A phenylalanine sits on a loop of this target, a carboxylate–amine ligase from Gammaproteobacteria, just along the chain from two acidic residues. It marks one edge of a site where largely nonpolar strands lie among aspartates and glutamates. The binder is a helical miniprotein of 63 residues.

Target sequence: MKAADIIGRYLADGVNSLSEYDSKRIFADYGLAVAKEELAATQSDALKSALNIGLPVVMKGIGPEFAHKSELGLVRVGVASKEAVVRNFRELDRTMDGRGRVLIQQVVSGARELMIGAIRDEQFGPVVSFGLGGVFAEILDDVSMRVAPMKLSDAEQMLEEIRASRILGSFRGLPCVNRSRLAQDLVAIGQLCLDHPEISEIDINPLIVSSDRAIAVDGLIVLSI

Starting binder: GEEEMYRLYLYFKFLIRRLKYYDNEELKELKREFNEAFSKGDEEGMKEVKEKAKEAIIRLAKQ

Here is the predicted structure of the unmutated complex.
């Protein structure tokens, strides 16, 4: 699904925070790797999706009132059986009072977590950030930043500027991250912001490194309305 | 310098965006203090508020 179509729907509805699901559809449209996932409205659909994706799965509650609610018990990890899918669907649906949907997502395995962020600054326009996943990059002052548009070389430099850049190389027996592909992801996020002036913020956190590719497992786009 | 002040400003904006869904009065006040220091060109004030915000994030993350 194209980014413009998704954004247009949110603007028409007057809703400025995209769901995690819709945000990741936009990231995929711009070439980022995204966890295999399906959105389910019913218990039957959730079970079908879990079997299609392959157990174990992650299950998340999704809805307009729940955009920032991964911490509120709306994320269920390691769901490993048909019975657990059914149970977790019912619990998530109950917690959301029937007002949401359930995201069924592949478990992405990896020891290394990264983040990509973007903000629209009144003076500089889109600014893209890169660092370790979670809150660590910001707390440790270990975030690299560039103003969009970026050349690929600017994005490659972003990867090397963080003090934790060794995590991208051969690290504790883990393969090197595909830096060229990761740099392309940074360029793409900058371009996304340039293409869609309505975007005020992007948060992709975490991206989990699986083999050599960073895969977005969570995400948020906020629009200025 | 002027370059360092703009780097601190952008860094702080990224820091605060992670906290916007916490309805926390301490963080709202820190945002106001940071913006005031920036408007005055007070680089040391900006650094002080940034460190306070990081400490607040750490406390909030433990909850």
């Amino acid at each position: 699904m194209k980014a413009a179509d998704i954004i247009g729907r949110y603007l028409a509805d007057g809703v400025n925070s995209l769901s995690e699901y819709d945000s990741k559809r936009i990231f995929a449209d711009y070439g980022l790797a995204v966890a295999k996932e399906e959105l389910a409205a019913t218990q039957s659909d959730a079970l079908k999706s879990a079997l299609n994706i392959g157990l174990p799965v992650v299950m998340k509650g999704i809805g307009p009132e729940f955009a920032h609610k991964s911490e509120l018990g709306l994320v269920r990890v390691g769901v490993a059986s048909k019975e657990a899918v059914v149970r977790n669907f019912r619990e998530l649906d109950r917690t959301m009072d029937g007002r949401g949907r359930v995201l069924i997502q592949q478990v992405v395995s990896g020891a290394r977590e990264l983040m990509i962020g973007a903000i629209r600054d009144e003076q500089f326009g889109p600014v893209v950030s890169f660092g370790l996943g979670g809150v660590f990059a910001e707390i440790l002052d270990d975030v690299s930043m560039r103003v969009a548009p970026m050349k690929l070389s600017d994005a490659e430099q972003m990867l090397e500027e963080i003090r934790a850049s060794r995590i991208l190389g051969s690290f504790r027996g883990l393969p090197c991250v595909n830096r060229s592909r990761l740099a392309q992801d940074l360029v793409a996020i900058g371009q996304l912001c340039l293409d869609h002036p309505e975007i005020s913020e992007i948060d992709i956190n975490p991206l989990i490194v699986s083999s050599d590719r960073a895969i977005a497992v969570d995400g948020l786009i906020v629009l200025s309305i | 310098g002027e370059e360092e002040m703009y780097r601190l400003y952008l860094y702080f904006k990224f820091l605060i965006r992670r906290l916007k869904y916490y309805d926390n009065e301490e963080l709202k006040e820190l945002k106001r203090e940071f913006n005031e220091a920036f408007s005055k060109g007070d680089e040391e004030g900006m650094k002080e508020v940034k460190e306070k915000a990081k400490e607040a994030i750490i406390r909030l993350a433990k909850q």

All structures here are computed, and every outcome reflects a predicted interface rather than a measured affinity.

The binder's first helix runs from the target's loop phenylalanine, Phe124, across the strands to Glu138 and Asp203. Its third helix meets the target's Ile139 and Asp141. Each round is compared with the current lead, initially the starting binder.

## Round 1: Position 14

The Phe14→Tyr variant is predicted to bind less well. The binder's Phe14 lies against the target's strands at Gly117, Ala118, Ile119, Val127, Ser129 and Met145, while the variant cannot be placed reliably. Tyrosine adds only a hydroxyl, which may lack room or a hydrogen-bonding partner on this mostly nonpolar floor.

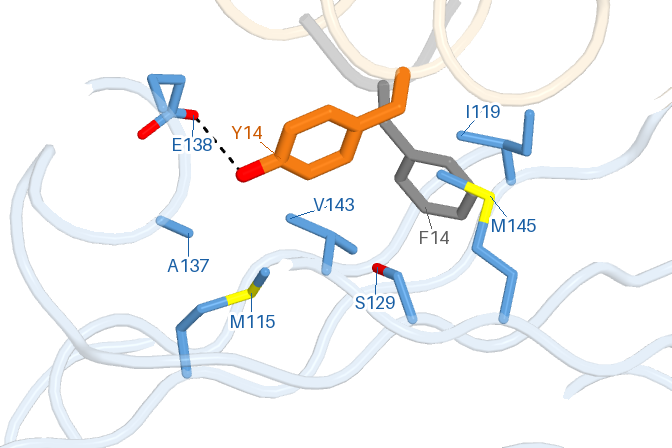
Phe14→Tyr near the target's Ile119, Ser129 and Met145, with the old side chain gray, the new one orange and target residues blue. The close-ups each come from a single predicted structure, whose polar contacts are dashed; the text follows the consensus of the predictions, so the two can differ.

## Round 2: Positions 9 and 18

Tyr9→Thr + Arg18→Phe renders the binder weaker in the prediction. In the lead, Tyr9 hydrogen-bonds to the target's Asp121, and Arg18 forms salt bridges with its Glu138 and Asp203. The variant has no dependable pose. Threonine is short and phenylalanine uncharged, so either could cost an interaction with these acids.

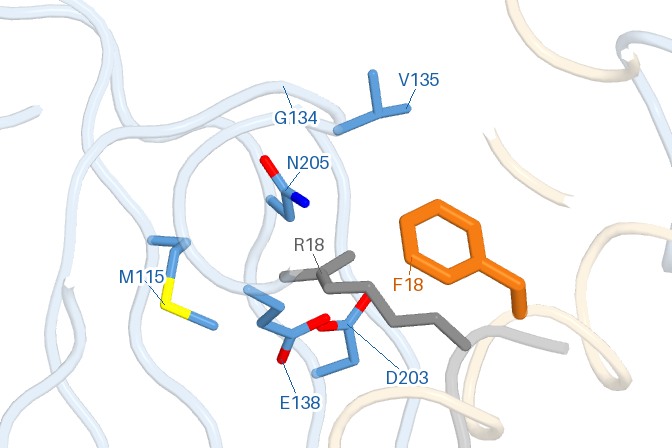
Arg18→Phe beside the target's Glu138, Asp203 and Asn205.

## Round 3: Positions 6 and 9

The binder takes on Tyr6→Arg + Tyr9→Gly, and predicted binding suffers. Tyr6 rests against the target's Phe124, so the pair gives up an aromatic contact along with Tyr9's bond to Asp121. Glycine also tends to loosen helices. With the variant's position uncertain, neither substitution can be singled out.

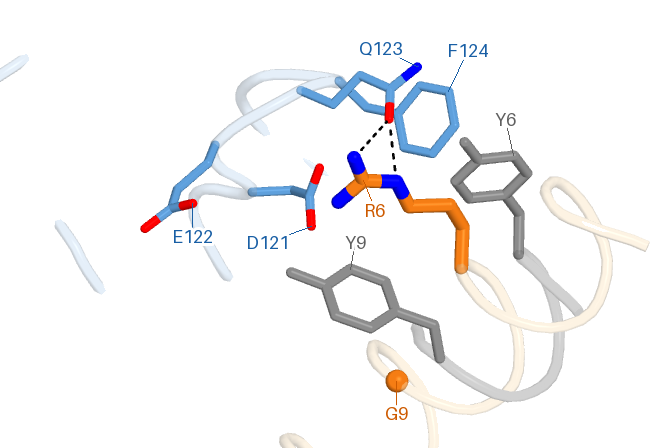
Tyr6→Arg + Tyr9→Gly by the target's Asp121, Gln123 and Phe124.

## Round 4: Position 7

For Arg7→Gln, the computed verdict is little change. Arginine only grazes the target's Val143 and Met145, and glutamine still brushes Met145. Neither partner is charged, which may be why the positive charge is dispensable. The starting binder remains the lead.

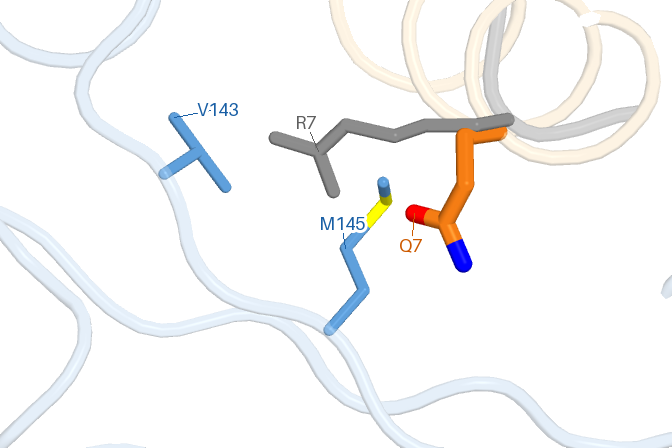
Arg7→Gln near the target's Val143 and Met145.

## Round 5: Position 20

Lys20→Arg makes the modelled binding stronger. Both side chains reach from a binder loop to form a salt bridge with the target's Glu201, and the neighboring Tyr21 now gains contact with the target's Ala67. Arginine's broader charged tip may settle the loop more favorably. This variant becomes the current lead.

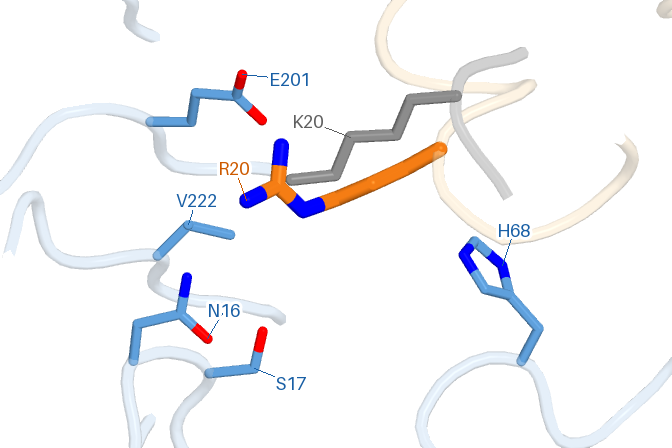
Lys20→Arg near the target's His68 and Glu201.

## Round 6: Positions 11 and 13

With Tyr11→Val + Lys13→Tyr, a large loss of binding is predicted. The lead's Tyr11 hydrogen-bonds to the target's Asp141 and the backbone of Glu138, while Lys13 lies along Ile119 and pairs with Asp121. No reliable arrangement emerges for the variant. Valine cannot make those hydrogen bonds, nor tyrosine that salt bridge, so both may contribute.

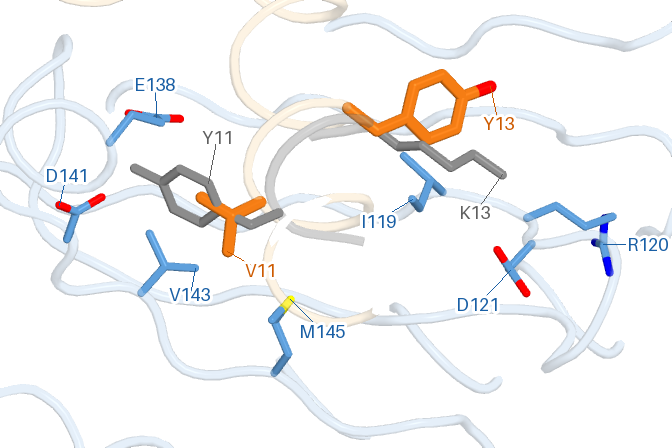
Tyr11→Val + Lys13→Tyr with the target's Ile119, Asp121, Glu138 and Asp141.

## Round 7: Positions 14 and 20

Phe14→Arg + Arg20→Tyr is judged strongly detrimental to predicted binding. It puts a charge where Phe14 covers the target's strands and removes the one that pairs with Glu201. The model cannot settle on a pose. Burying arginine is a plausible cause, though the paired substitutions prevent a firm conclusion.

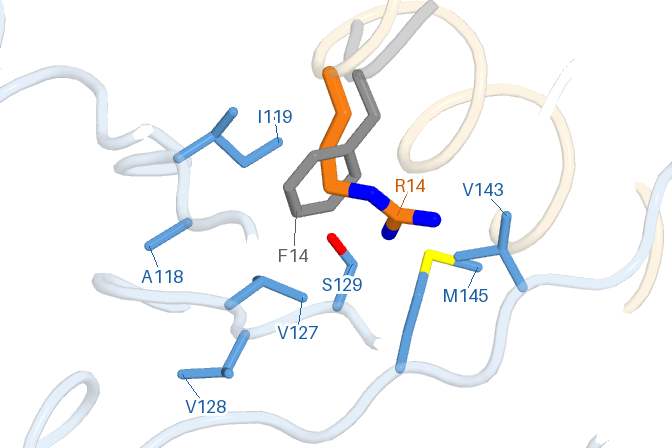
Phe14→Arg, with the variant laid onto the earlier design's pose, near the target's Ile119, Val127 and Met145.

## Round 8: Position 13

Lys13→Thr leaves the binder with lower expected affinity. The variant's placement is uncertain, but the single substitution shows that this lysine matters to the prediction. Its hydrocarbon stem touches the target's Ile119 while its amine reaches Asp121, a double job for which threonine has neither the length nor the charge.

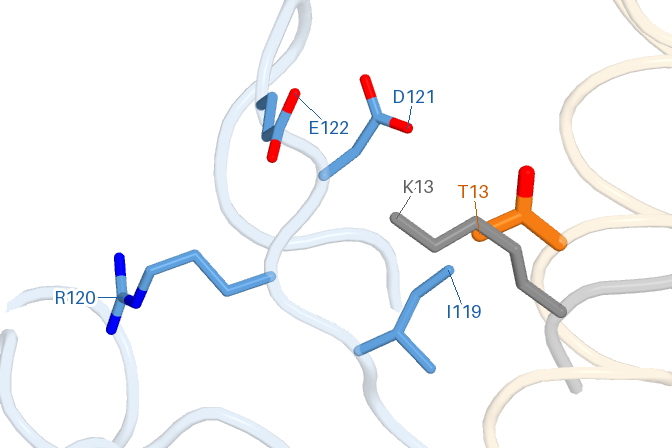
Lys13→Thr beside the target's Ile119, Asp121 and Glu122.

## Round 9: Position 54

Lys54→Glu goes in, and modelled binding declines. From the third helix, Lys54 leans on the target's Ile139, hydrogen-bonds to its backbone and forms a salt bridge with Asp141. The variant yields no trustworthy pose, plausibly because glutamate turns attraction to Asp141 into repulsion.

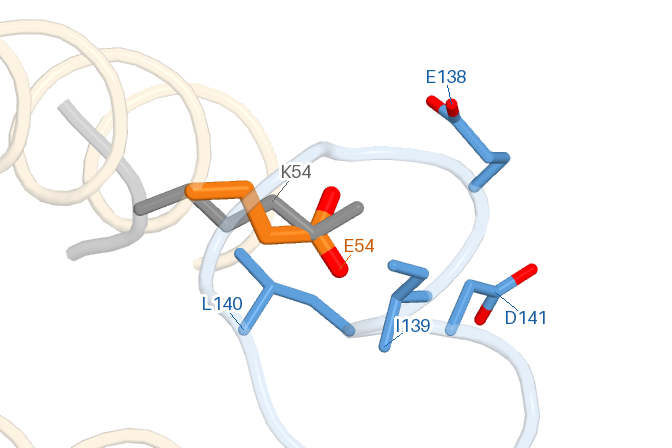
Lys54→Glu near the target's Ile139 and Asp141.

## Round 10: Positions 9 and 18

The Tyr9→His + Arg18→Phe variant comes out worse in the prediction. In the current lead, Tyr9 only skims the target's Asp121, whereas Arg18 pairs with Glu138 and hydrogen-bonds to the backbone of Gly134. Again the variant cannot be positioned reliably. Suspicion falls on the phenylalanine shared with round 2, although position 9 changes both times.

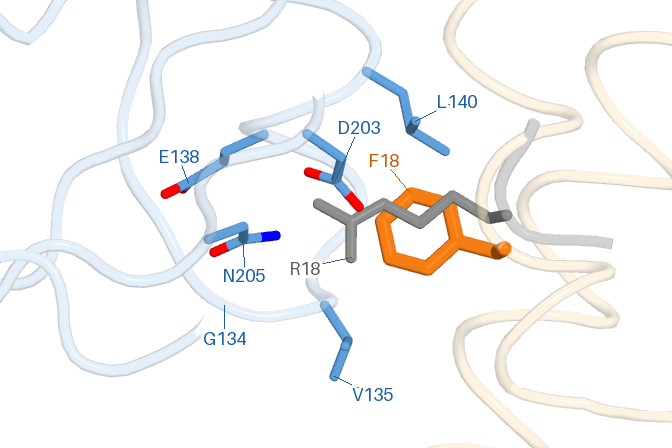
Arg18→Phe near the target's Gly134, Glu138 and Asp203.

## Round 11: Positions 13 and 14

Lys13→Ser + Phe14→Val reduces the binder's predicted affinity. Serine cannot replace lysine's salt bridge to the target's Asp121, and valine, though nonpolar, probably covers too little of the strands. Without a firm pose or separate variants, their shares of the loss are unknown.

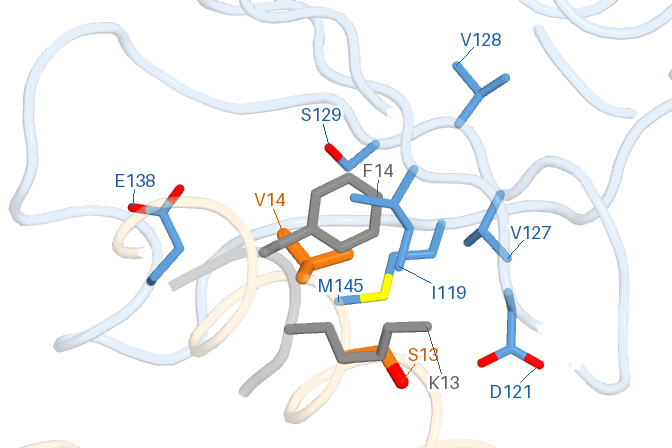
Lys13→Ser + Phe14→Val with the target's Ile119, Asp121, Val127 and Met145.

## Round 12: Positions 9 and 17

The binder receives Tyr9→Arg + Arg17→Met, and a large gain in predicted binding follows. Arg9 turns a glancing contact with the target's Asp121 into a salt bridge. Met17 gives up arginine's salt bridge to Asp203, but still lies against that residue and Glu201 and adds Ile202. Elsewhere, the binder's Tyr11 picks up the target's Met145, and Arg18 picks up Asn205.

The new charge pair and the methionine's fit could both help. The two substitutions enter the lead together.

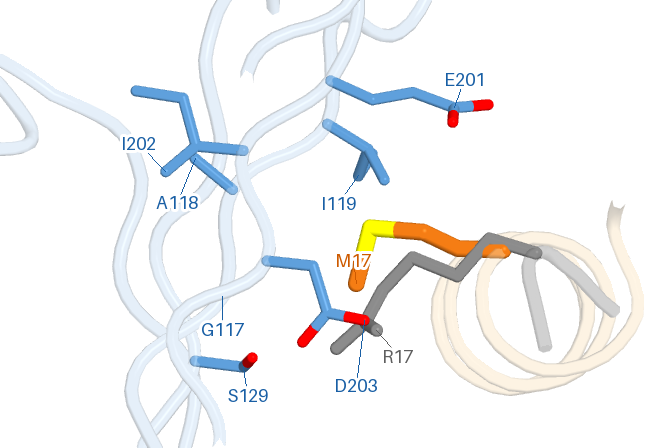
Arg17→Met beside the target's Glu201, Ile202 and Asp203.

## Round 13: Positions 11 and 17

For Tyr11→Gln + Met17→Arg, the computed result is essentially a tie. Glutamine trades tyrosine's contacts with the target's Val143 and Met145 for light touches on Asp141 and Met145. Arg17 forms salt bridges with Glu138 and Asp203 and hydrogen-bonds to the backbone of Ile202. The binder's Ile57 gains contact with Ile139, while Arg18 fits less closely against Glu138.

Gains and losses may cancel, but methionine does not appear essential at position 17. The lead is unchanged.

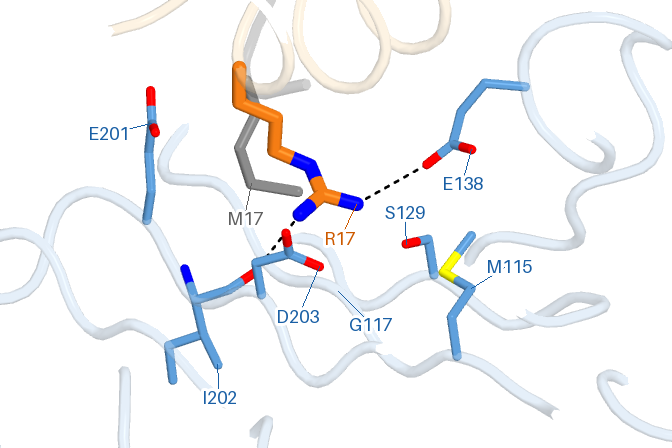
Met17→Arg among the target's Glu138, Glu201, Ile202 and Asp203.

## Round 14: Positions 18 and 58

Arg18→Tyr + Ile58→Thr renders the modelled interaction weaker. Tyr18 touches the target's Met115, Leu140, Asp203 and Asn205, but loses arginine's salt bridges to Glu138 and Asp203. Thr58 exchanges nonpolar contact with Ile139 for a hydrogen bond to the backbone of Ala137.

The binder's Tyr11 gains backbone hydrogen bonds to Leu140 and Asp141, yet Leu15 lets go of Glu138 and Lys54 of Ile139. The new contacts apparently do not make up for the lost ones.

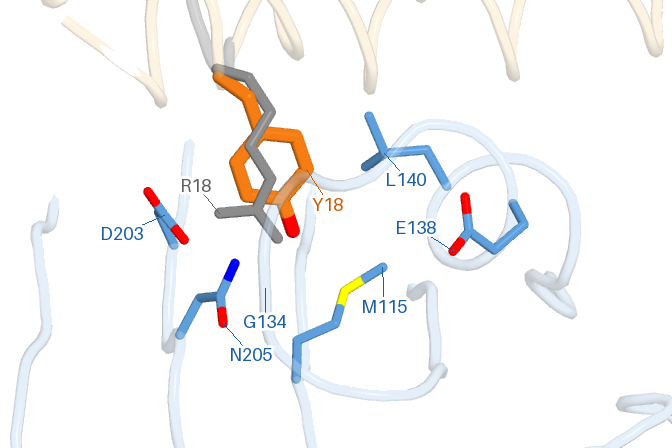
Arg18→Tyr near the target's Met115, Glu138, Leu140 and Asp203.

## Round 15: Positions 11 and 24

After Tyr11→Gln + Asn24→Leu, predicted binding improves. Gln11 again gives up tyrosine's contacts and just brushes the target's Asp141 and Met145. The binder's Ile57 gains Ile139, and Met17 loses Ile202. Position 24, on the second helix, has no lasting contact with the target before or after.

These contacts do not explain the gain. Leucine might stabilize the helix, but neither substitution is tested alone. Both are kept.

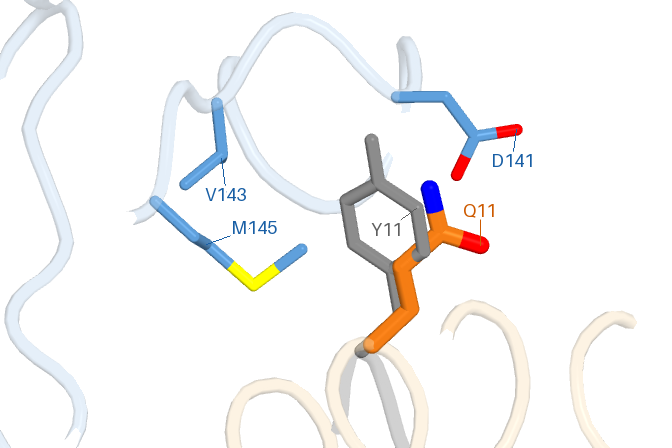
Tyr11→Gln near the target's Asp141, Val143 and Met145.

## What the target asks for

The best design comes from round 15 and carries Tyr9→Arg + Tyr11→Gln + Arg17→Met + Lys20→Arg + Asn24→Leu. Its interface is confidently modelled, and it is predicted to bind far better than the starting binder.

Final binder: GEEEMYRLRLQFKFLIMRLRYYDLEELKELKREFNEAFSKGDEEGMKEVKEKAKEAIIRLAKQ

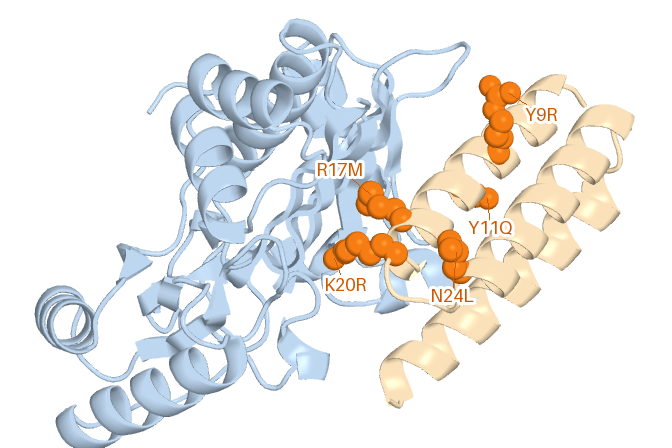
The final complex, with the target pale blue, the binder pale orange and side chains that differ from the start as orange spheres.

The predictions favor a nonpolar center ringed by positive charge. The binder's Phe14 and Leu10 cover the strands, Tyr6 meets the target's Phe124, and Ile57 and Ile58 rest against its Ile139.

Around them, long basic side chains answer the target's acids: Arg9 and Lys13 at Asp121, Arg18 at Glu138 and Asp203, and Lys50 and Lys54 at Asp141. Position 20 prefers arginine to lysine, and in the final model it reaches Asp203. There is more freedom at positions 7 and 11, which accept glutamine, and at 17, which accommodates methionine or arginine.

The clearest things to avoid are a hydroxyl on the ring at position 14, a short neutral residue at 13 and an acid at 54. Aromatic residues at 18 also fare poorly in the predictions, though they appear only alongside other substitutions.